# A helical minibinder on a proteasome beta subunit

The surface covered by this binder consisted mostly of loops, rich in aromatic and other nonpolar side chains, on the probable proteasome subunit beta type-3 of Schizosaccharomyces pombe. All structures and binding changes described here were computed rather than measured.

Target sequence: MSIMEYNGGSCVAMAGKNCVAIASDLRLGVQSISLTNNFPKVFAMGDKTYLGLTGLATDVQTLYELFRYKVNLYKFREERQIQPKTFANLVSSTLYEKRFGPYFSFPVVAGVSNDNTPFICGFDSIGCIDFAEDFIVSGTATEQLYGMCESVYEPNLEPDDLFETISQALLNAQDRDCISGWGCVVYVITADKCIKRLVKGRQD

Starting 73-residue binder: MSPEEQDRKLRAIVRLFERALRMIDAAGSDLARGYRIYRDHKARMEAIAAGDADLEYAVNHRTNFLNALLASQ

Folding the sequences together gives this model.
């Protein structure tokens, strides 16, 4: 395992009224040294199911490619898009399979089910699912990010308000890092569509 | 040991590992504190794993990661 590839960074998901948001920073770094600011951590797994991966960059990429493969196989066999809860169970079993020698990447699932209900969850390193009705945080500086979420989150936010809330939580957590040029990517998923937005961070 | 007991011990190891990871992250560049956290949690995980080869591997895998993380600070 190469420590040169532990990239830092955070991912957050929030549930709103018939919608979810999932966001991450774009940082790739080693220790305190930033290598790039365009390293995606959030991936579509279906039209309304999204995956966030933080931790070691090589494990992020390995798990992304593995889950993309498994989801493509599911879509071929079942002839439908995977639902968020079904995908969460797939993540859980995949992590548990390697429970003695796990990946050091910490997934977050966010999506809108076919019945228009929001779904979010996190996982520990061996696949135990952390179901939440409000928000899930993964990555570095999680205590600060949880604190921001507790401060700004309200239940049943509409999509535009959810976007503002998740952006505020993630960007304010980044201010403590002193690394300039940071921003984040925010996805807001509703029953009808997904909107991806880039949000610039503060420079000072 | 039964599969159920092994799973309970593995989950205890995982909780200690994840706590250590958060504490080491919070300690930042304070390497003396970081290594104290590492040594304390390593000893606790090893005590849980003693006598089971799969659990000993699981502890070694995790403590190697923690040590490499600290050595890179």
């Amino acid at each position: 395992m190469s420590i040169m590839e532990y990239n830092g960074g955070s991912c957050v998901a929030m549930a709103g009224k018939n919608c979810v948001a999932i966001a991450s920073d774009l940082r790739l770094g080693v220790q305190s040294i930033s290598l790039t600011n365009n390293f995606p951590k959030v991936f579509a797994m279906g039209d309304k199911t999204y995956l966030g991966l933080t931790g070691l960059a090589t494990d992020v990429q390995t798990l992304y490619e593995l889950f993309r493969y498994k989801v493509n196989l599911y879509k071929f066999r079942e002839e439908r898009q995977i639902q968020p809860k079904t995908f969460a169970n797939l993540v859980s079993s995949t992590l548990y399979e390697k429970r003695f020698g796990p990946y050091f990447s910490f997934p977050v699932v966010a999506g809108v089910s076919n019945d228009n209900t929001p779904f979010i969850c996190g996982f520990d390193s061996i696949g135990c699912i952390d179901f939440a009705e409000d928000f899930i945080v993964s990555g570095t500086a999680t205590e600060q990010l949880y604190g921001m979420c507790e401060s700004v989150y309200e239940p049943n936010l509409e999509p535009d308000d959810l976007f503002e809330t998740i952006s505020q939580a993630l960007l304010n957590a980044q201010d403590r890092d002193c690394i300039s040029g940071w921003g984040c990517v925010v996805y807001v998923i509703t029953a009808d569509k997904c909107i991806k937005r880039l949000v610039k961070g503060r420079q000072d | 040991m039964s599969p159920e007991e092994q799973d309970r011990k593995l989950r205890a190891i995982v909780r200690l590992f994840e706590r250590a990871l958060r504490m080491i992250d919070a300690a930042g560049s304070d390497l003396a504190r970081g290594y104290r956290i590492y040594r304390d949690h390593k000893a606790r995980m090893e005590a849980i794993a003693a006598g089971d080869a799969d659990l000993e591997y699981a502890v070694n895998h995790r403590t190697n990661f923690l040590n490499a993380l600290l050595a890179s600070q």

The binder met the target with helices 1 and 3. Helix 1 ran past target Tyr96, Ile126 and Phe106, while helix 3 followed the target loop from Arg99 to Phe104 and reached target Tyr6. Each round mutated the parent sequence, meaning the best design so far. Residues below belong to the binder unless assigned to the target.

## The two contact helices

In round 1, binding was evaluated for Lys9Leu/Asp25Leu/Arg62Val/Thr63Ser, which was predicted to hurt it badly. Arg62 had hydrogen-bonded to the backbone of target Arg99 and rested on target Pro102. Asp25 had only grazed the target, and Lys9 and Thr63 had no lasting contact. The mutant could not be placed reliably, leaving the cause open, and was discarded.

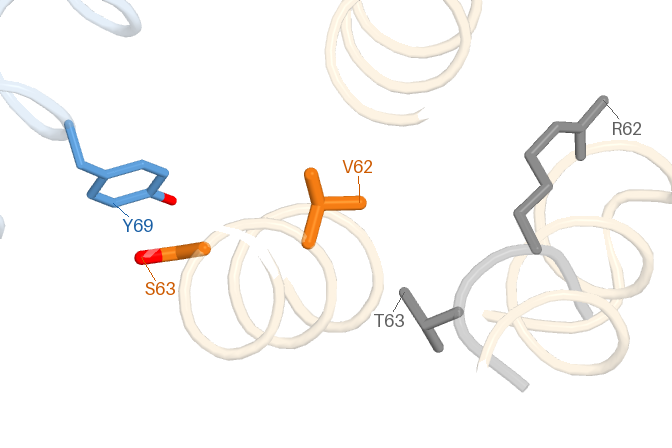
Arg62Val/Thr63Ser with target Tyr69, the old binder overlaid on the new pose; in close-ups, old side chains are gray, new ones orange and target residues blue. The close-ups each come from a single predicted structure, whose polar contacts are dashed; a bond that most other predictions lack is treated as absent in the text.

According to the model, Asp7Glu/Ala68Glu in round 2 left binding essentially unaffected. On helix 1, the longer Glu7 kept the hydrogen bond to target Tyr96 and also leaned against it. On helix 3, Glu68 reached target Ile3, but Phe65 lost target Leu56. The changes may have offset one another, and the parent sequence stood.

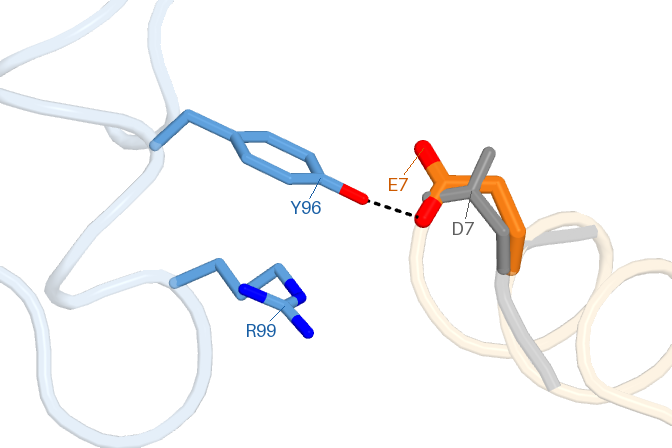
Asp7Glu beside target Tyr96 and Arg99.

Round 3 introduced Arg39Glu/Tyr57His/His61Tyr/Arg62Val, and predicted affinity improved greatly. Glu39 on helix 2 lay outside the interface, and His57 took over the contact with target Phe100. Tyr61 still covered target Gly101, Pro102 and Phe104, and Val62 still met target Pro102, although each position gave up a hydrogen bond to the target backbone. A larger ring and a compact nonpolar neighbour may have suited this hydrophobic loop, but no mutation could be credited alone. All four were carried forward.

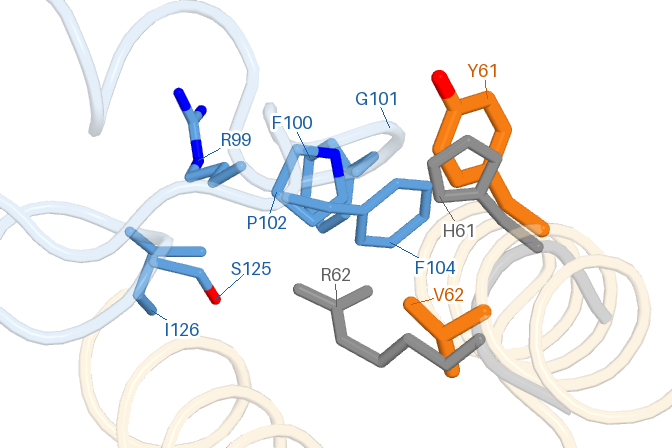
His61Tyr/Arg62Val against target Arg99, Phe100, Gly101, Pro102 and Phe104.

## The rim around target Tyr6 and Gln31

Ala12Arg/Asp25Leu, applied to helix 1 in round 4, yielded a slightly tighter binder in the model. Position 12 made no stable contact in either form. Asp25 had merely brushed target Thr140, whereas Leu25 settled against target Tyr6, plausibly extending the nonpolar interface. Both mutations joined the parent sequence.

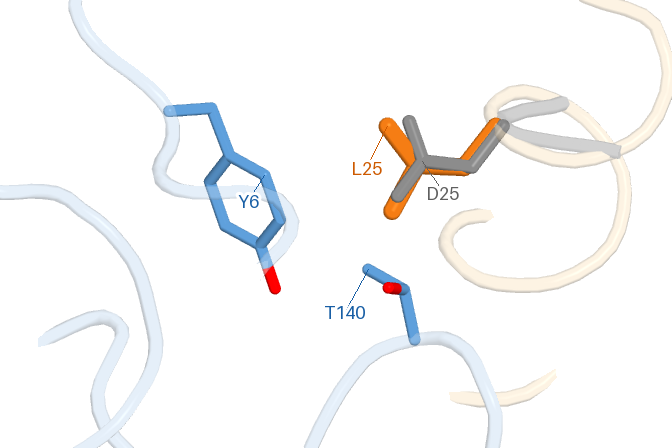
Asp25Leu with target Tyr6 and Thr140.

With Thr63Ser/Asn64Asp in round 5, the design was predicted to bind slightly more tightly. Neither helix 3 position engaged the target before or after, so the effect was presumably indirect, perhaps through a new hydrogen bond from Gln73 to target Gln31. Both were kept. Three mutations from round 1 had now been accepted, which pointed to Lys9Leu, or that particular combination, as the earlier problem.

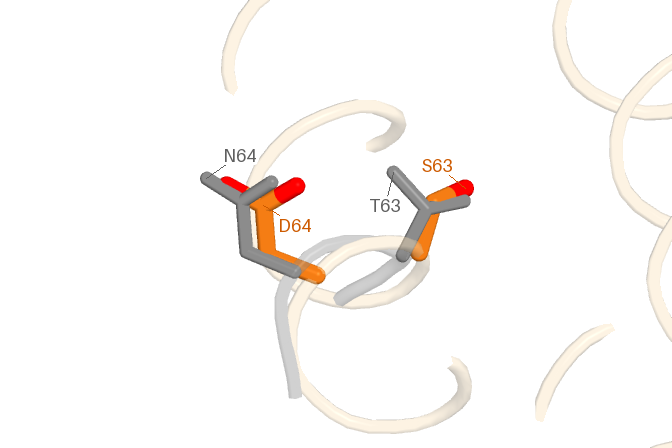
Thr63Ser/Asn64Asp, with no target residue near enough to draw.

## Around target Ser125 and Phe100

Round 6 evaluated Glu18Ser/Ala58Ile, which severely hurt predicted binding. Glu18 on helix 1 had hydrogen-bonded to the side chain and backbone of target Ser125, and Ala58 on helix 3 had sat against target Phe100. Serine may have been too short or isoleucine too bulky, but no dependable complex emerged to distinguish these ideas. Neither was retained.

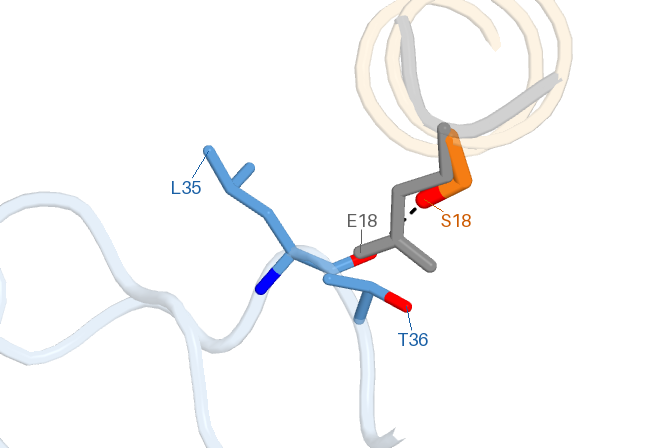
Glu18Ser with target Leu35 and Thr36, the old binder overlaid on the new pose.

The model indicated that Asp54Leu, in round 7, sharply decreased binding. Asp54 had touched target Phe100, so leucine might have seemed a natural fit, yet the mutant's placement became uncertain. Aspartate near the beginning of a helix often stabilizes it, and helix 3 may have needed that support. Asp54 stayed.

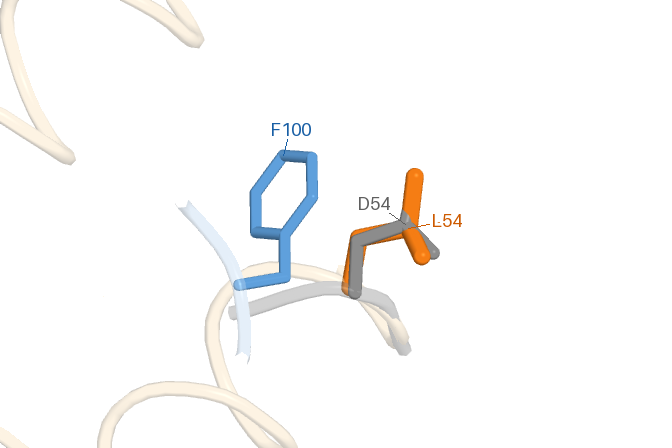
Asp54Leu beside target Phe100.

Round 8 brought Ala53Pro, and computed affinity improved. Neither residue made a lasting target contact, so the contacts did not explain the gain. Proline restricts the backbone and is often comfortable in a helix's first turn, where it may have steadied the residues facing target Phe100. It entered the parent sequence.

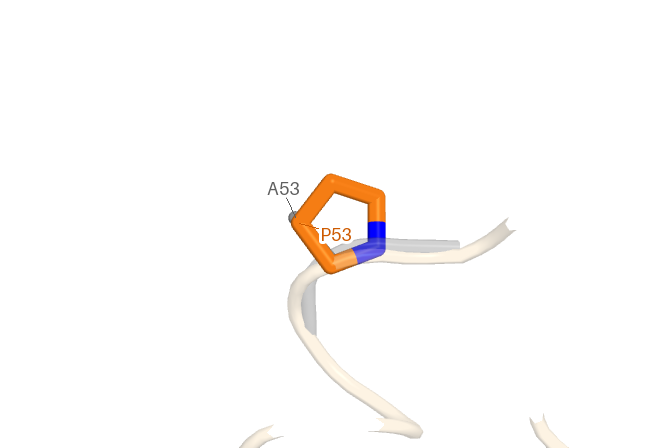
Ala53Pro, with no target residue within drawing distance.

Leu25Gln/Ala58Tyr, applied in round 9, yielded a looser predicted binder. Gln25 exchanged packing against target Tyr6 for a hydrogen bond. Tyr58 spread from target Phe100 onto target Pro102, which Val62 no longer touched. Tyr61 gained hydrogen bonds to the target backbone, but these apparently did not repay the disturbed packing. The pair was dropped.

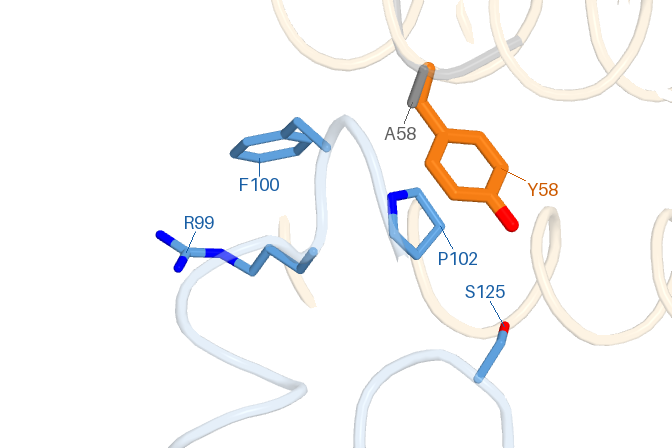
Ala58Tyr with target Arg99, Phe100, Pro102 and Ser125.

## Target Tyr96 and the hydrophobic centre

With Asp7Leu/Phe65Trp in round 10, the design was expected to bind far more loosely. Leucine could not reproduce the hydrogen bond from Asp7 to target Tyr6's distant counterpart on the helix, Tyr96, and tryptophan may have overfilled the space Phe65 occupied among target Tyr6, Leu56 and Phe104. Without a trustworthy bound structure, either remained possible. Both were rejected.

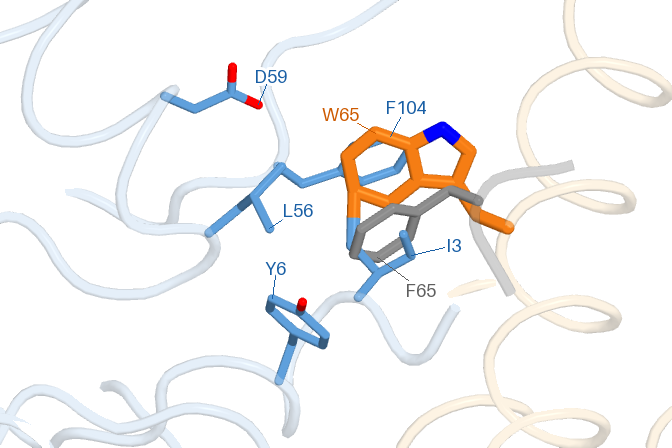
Phe65Trp with target Ile3, Tyr6, Leu56, Asp59 and Phe104.

Round 11 assessed Asp7Glu/His57Tyr, which neither helped nor hurt modelled binding appreciably. Glu7 again kept the bond to target Tyr96 and added packing, while Tyr57 met target Phe100 as histidine had. Either ring seemed adequate, suggesting that Tyr57His had not driven the gain in round 3. The parent sequence was unchanged.

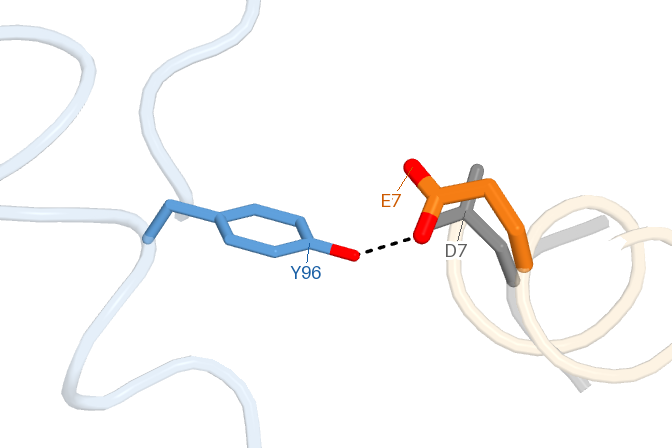
Asp7Glu next to target Tyr96.

According to the calculation, Leu10Tyr in round 12 greatly decreased binding. Leu10 on helix 1 had nestled among target Arg99, Phe100 and Ile126, bridging two loops. The mutant found no convincing docking arrangement, probably because a long, rigid ring with a polar tip did not fit there. Leucine was retained.

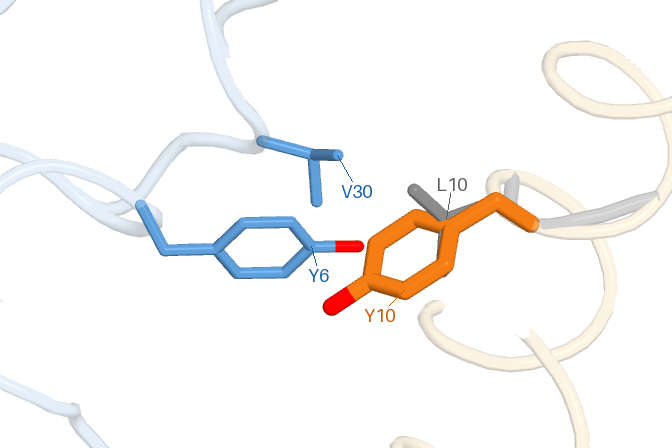
Leu10Tyr with target Tyr6 and Val30, the old binder superimposed on the new pose.

Round 13 introduced Asp7Glu/Ser29Gly/Arg33Glu/His57Arg, and predicted affinity worsened. Glu7 behaved as before, and positions 29 and 33, in a loop and helix 2, remained off the interface. Arg57 only skimmed target Phe100. Losing the ring contact was a plausible cause, although the other changes might have affected the fold. None was kept.

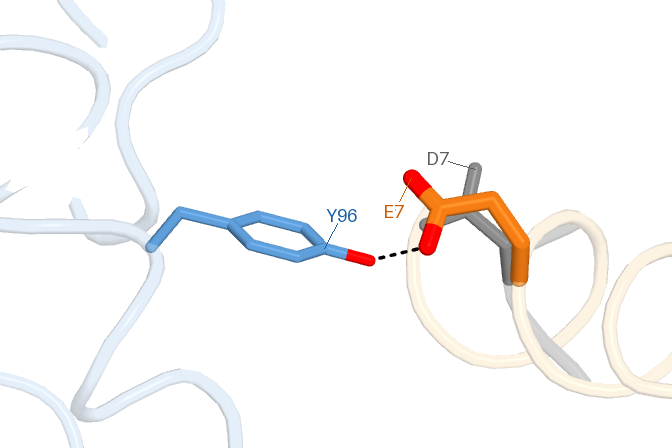
Asp7Glu and target Tyr96.

Asp7Tyr, applied alone in round 14, yielded a looser binder in the model. Tyr7 lay against target Tyr96 but lost the hydrogen bond, and a new salt bridge between Arg11 and target Asp124 did not rescue the design. This suggested that an acidic hydrogen-bond acceptor served better here than an aromatic surface. Asp7 remained.

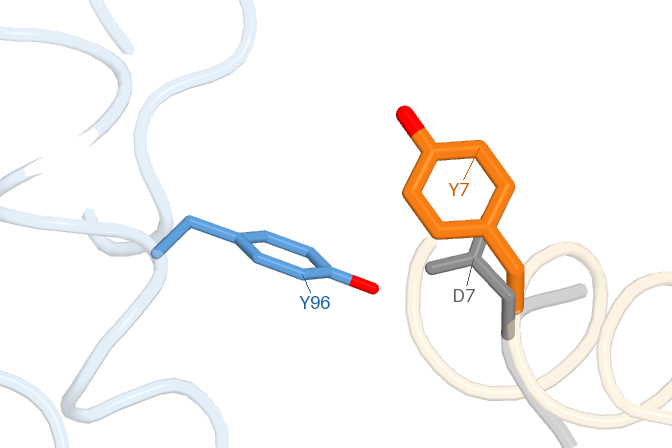
Asp7Tyr against target Tyr96.

## Helix 3 along the target Pro102 loop

With Gln6Glu/Asp7Glu/Leu25Ala/Ala58Tyr in round 15, the design was predicted to bind much more loosely. Glu7 held target Tyr96, but Glu6 nearly left target Phe100, and Tyr58 again replaced Val62 on target Pro102. The binder shifted, and positions 21, 25 and 65 all lost target Tyr6. Added bulk at one end and reduced packing at the other may have tilted it. The set was discarded.

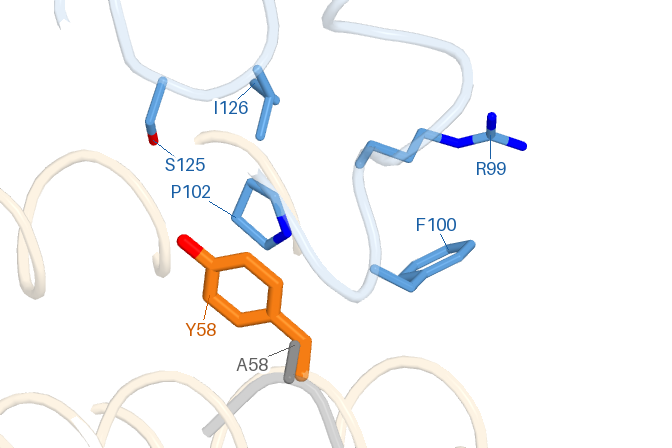
Ala58Tyr among target Arg99, Phe100, Pro102, Ser125 and Ile126.

Round 16 evaluated Val14Ala/His57Arg/Ala58Tyr/Tyr61His, which hurt computed binding. Ala14 still reached target Ile126, and His61 recovered its hydrogen bond to the backbone of target Pro102. However, Arg57 scarcely met target Phe100, Tyr58 again took target Pro102 from Val62, and Leu21 and Leu25 lost target Tyr6. Lost packing seemed to outweigh the added bond, and the parent sequence stood.

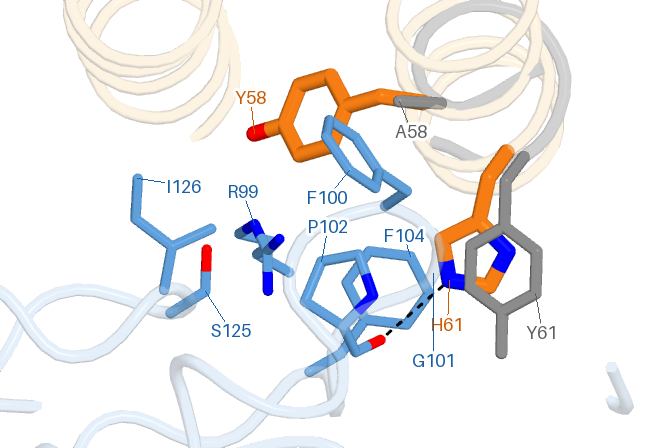
Tyr61His/Ala58Tyr with target Arg99, Phe100, Gly101, Pro102 and Phe104.

In the model, Tyr61Met/Val62Ser/Phe65Tyr/Ser72Asn in round 17 decreased binding steeply. Tyr61, Val62 and Phe65 had formed a largely nonpolar strip over target Pro102, Phe104, Leu56 and Tyr6, while Ser72 was peripheral. Removing a ring and adding hydroxyl groups may have spoiled that strip, though the complex was too uncertain to interpret. None was carried forward.

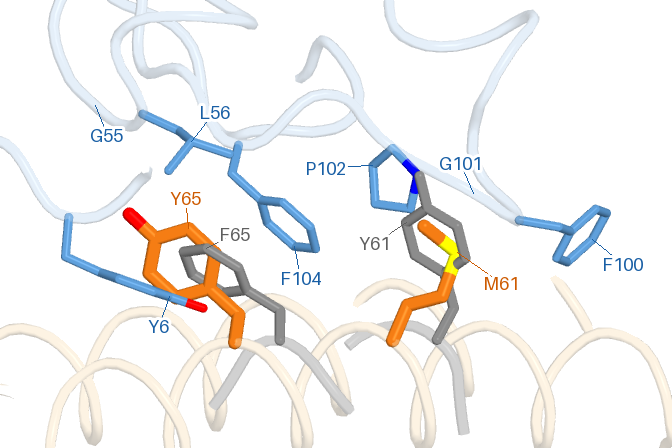
Phe65Tyr/Tyr61Met with target Tyr6, Leu56, Gly101, Pro102 and Phe104.

## The whole interface

The best design was the parent sequence established in round 8. It had a confidently modelled interface and was predicted to bind far better than the starting binder, from which it differed by Ala12Arg/Asp25Leu/Arg39Glu/Ala53Pro/Tyr57His/His61Tyr/Arg62Val/Thr63Ser/Asn64Asp.

Final sequence: MSPEEQDRKLRRIVRLFERALRMILAAGSDLARGYRIYEDHKARMEAIAAGDPDLEHAVNYVSDFLNALLASQ

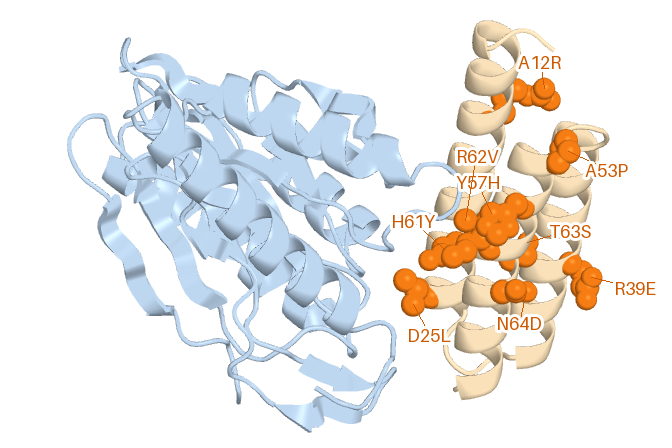
The final complex, with the target pale blue, the binder pale orange and side chains that differ from the start as orange spheres.

The predictions favored a closely fitted nonpolar centre. On helix 1, this meant aliphatic Leu10 and Val14 against target Ile126, Phe17 on target Phe104, and Leu21 and Leu25 against target Tyr6. On helix 3, it meant a ring at 57 and a small residue at 58 beside target Phe100, followed by Tyr61, Val62 and Phe65 across target Pro102 and Phe104. Around that centre, they favored an acid at 7 for target Tyr96, Glu18 for target Ser125, and Pro53 and Asp54 to begin helix 3.

The clearest things to avoid, each tested alone, were tyrosine at 7 or 10 and leucine at 54. Bulk at 58, arginine at 57, serine at 18 and replacements for Leu25 or Phe65 were also disfavored, though only seen in combinations. Overall, the predictions favored preserving the packing over the target's loops above gaining extra hydrogen bonds at its expense.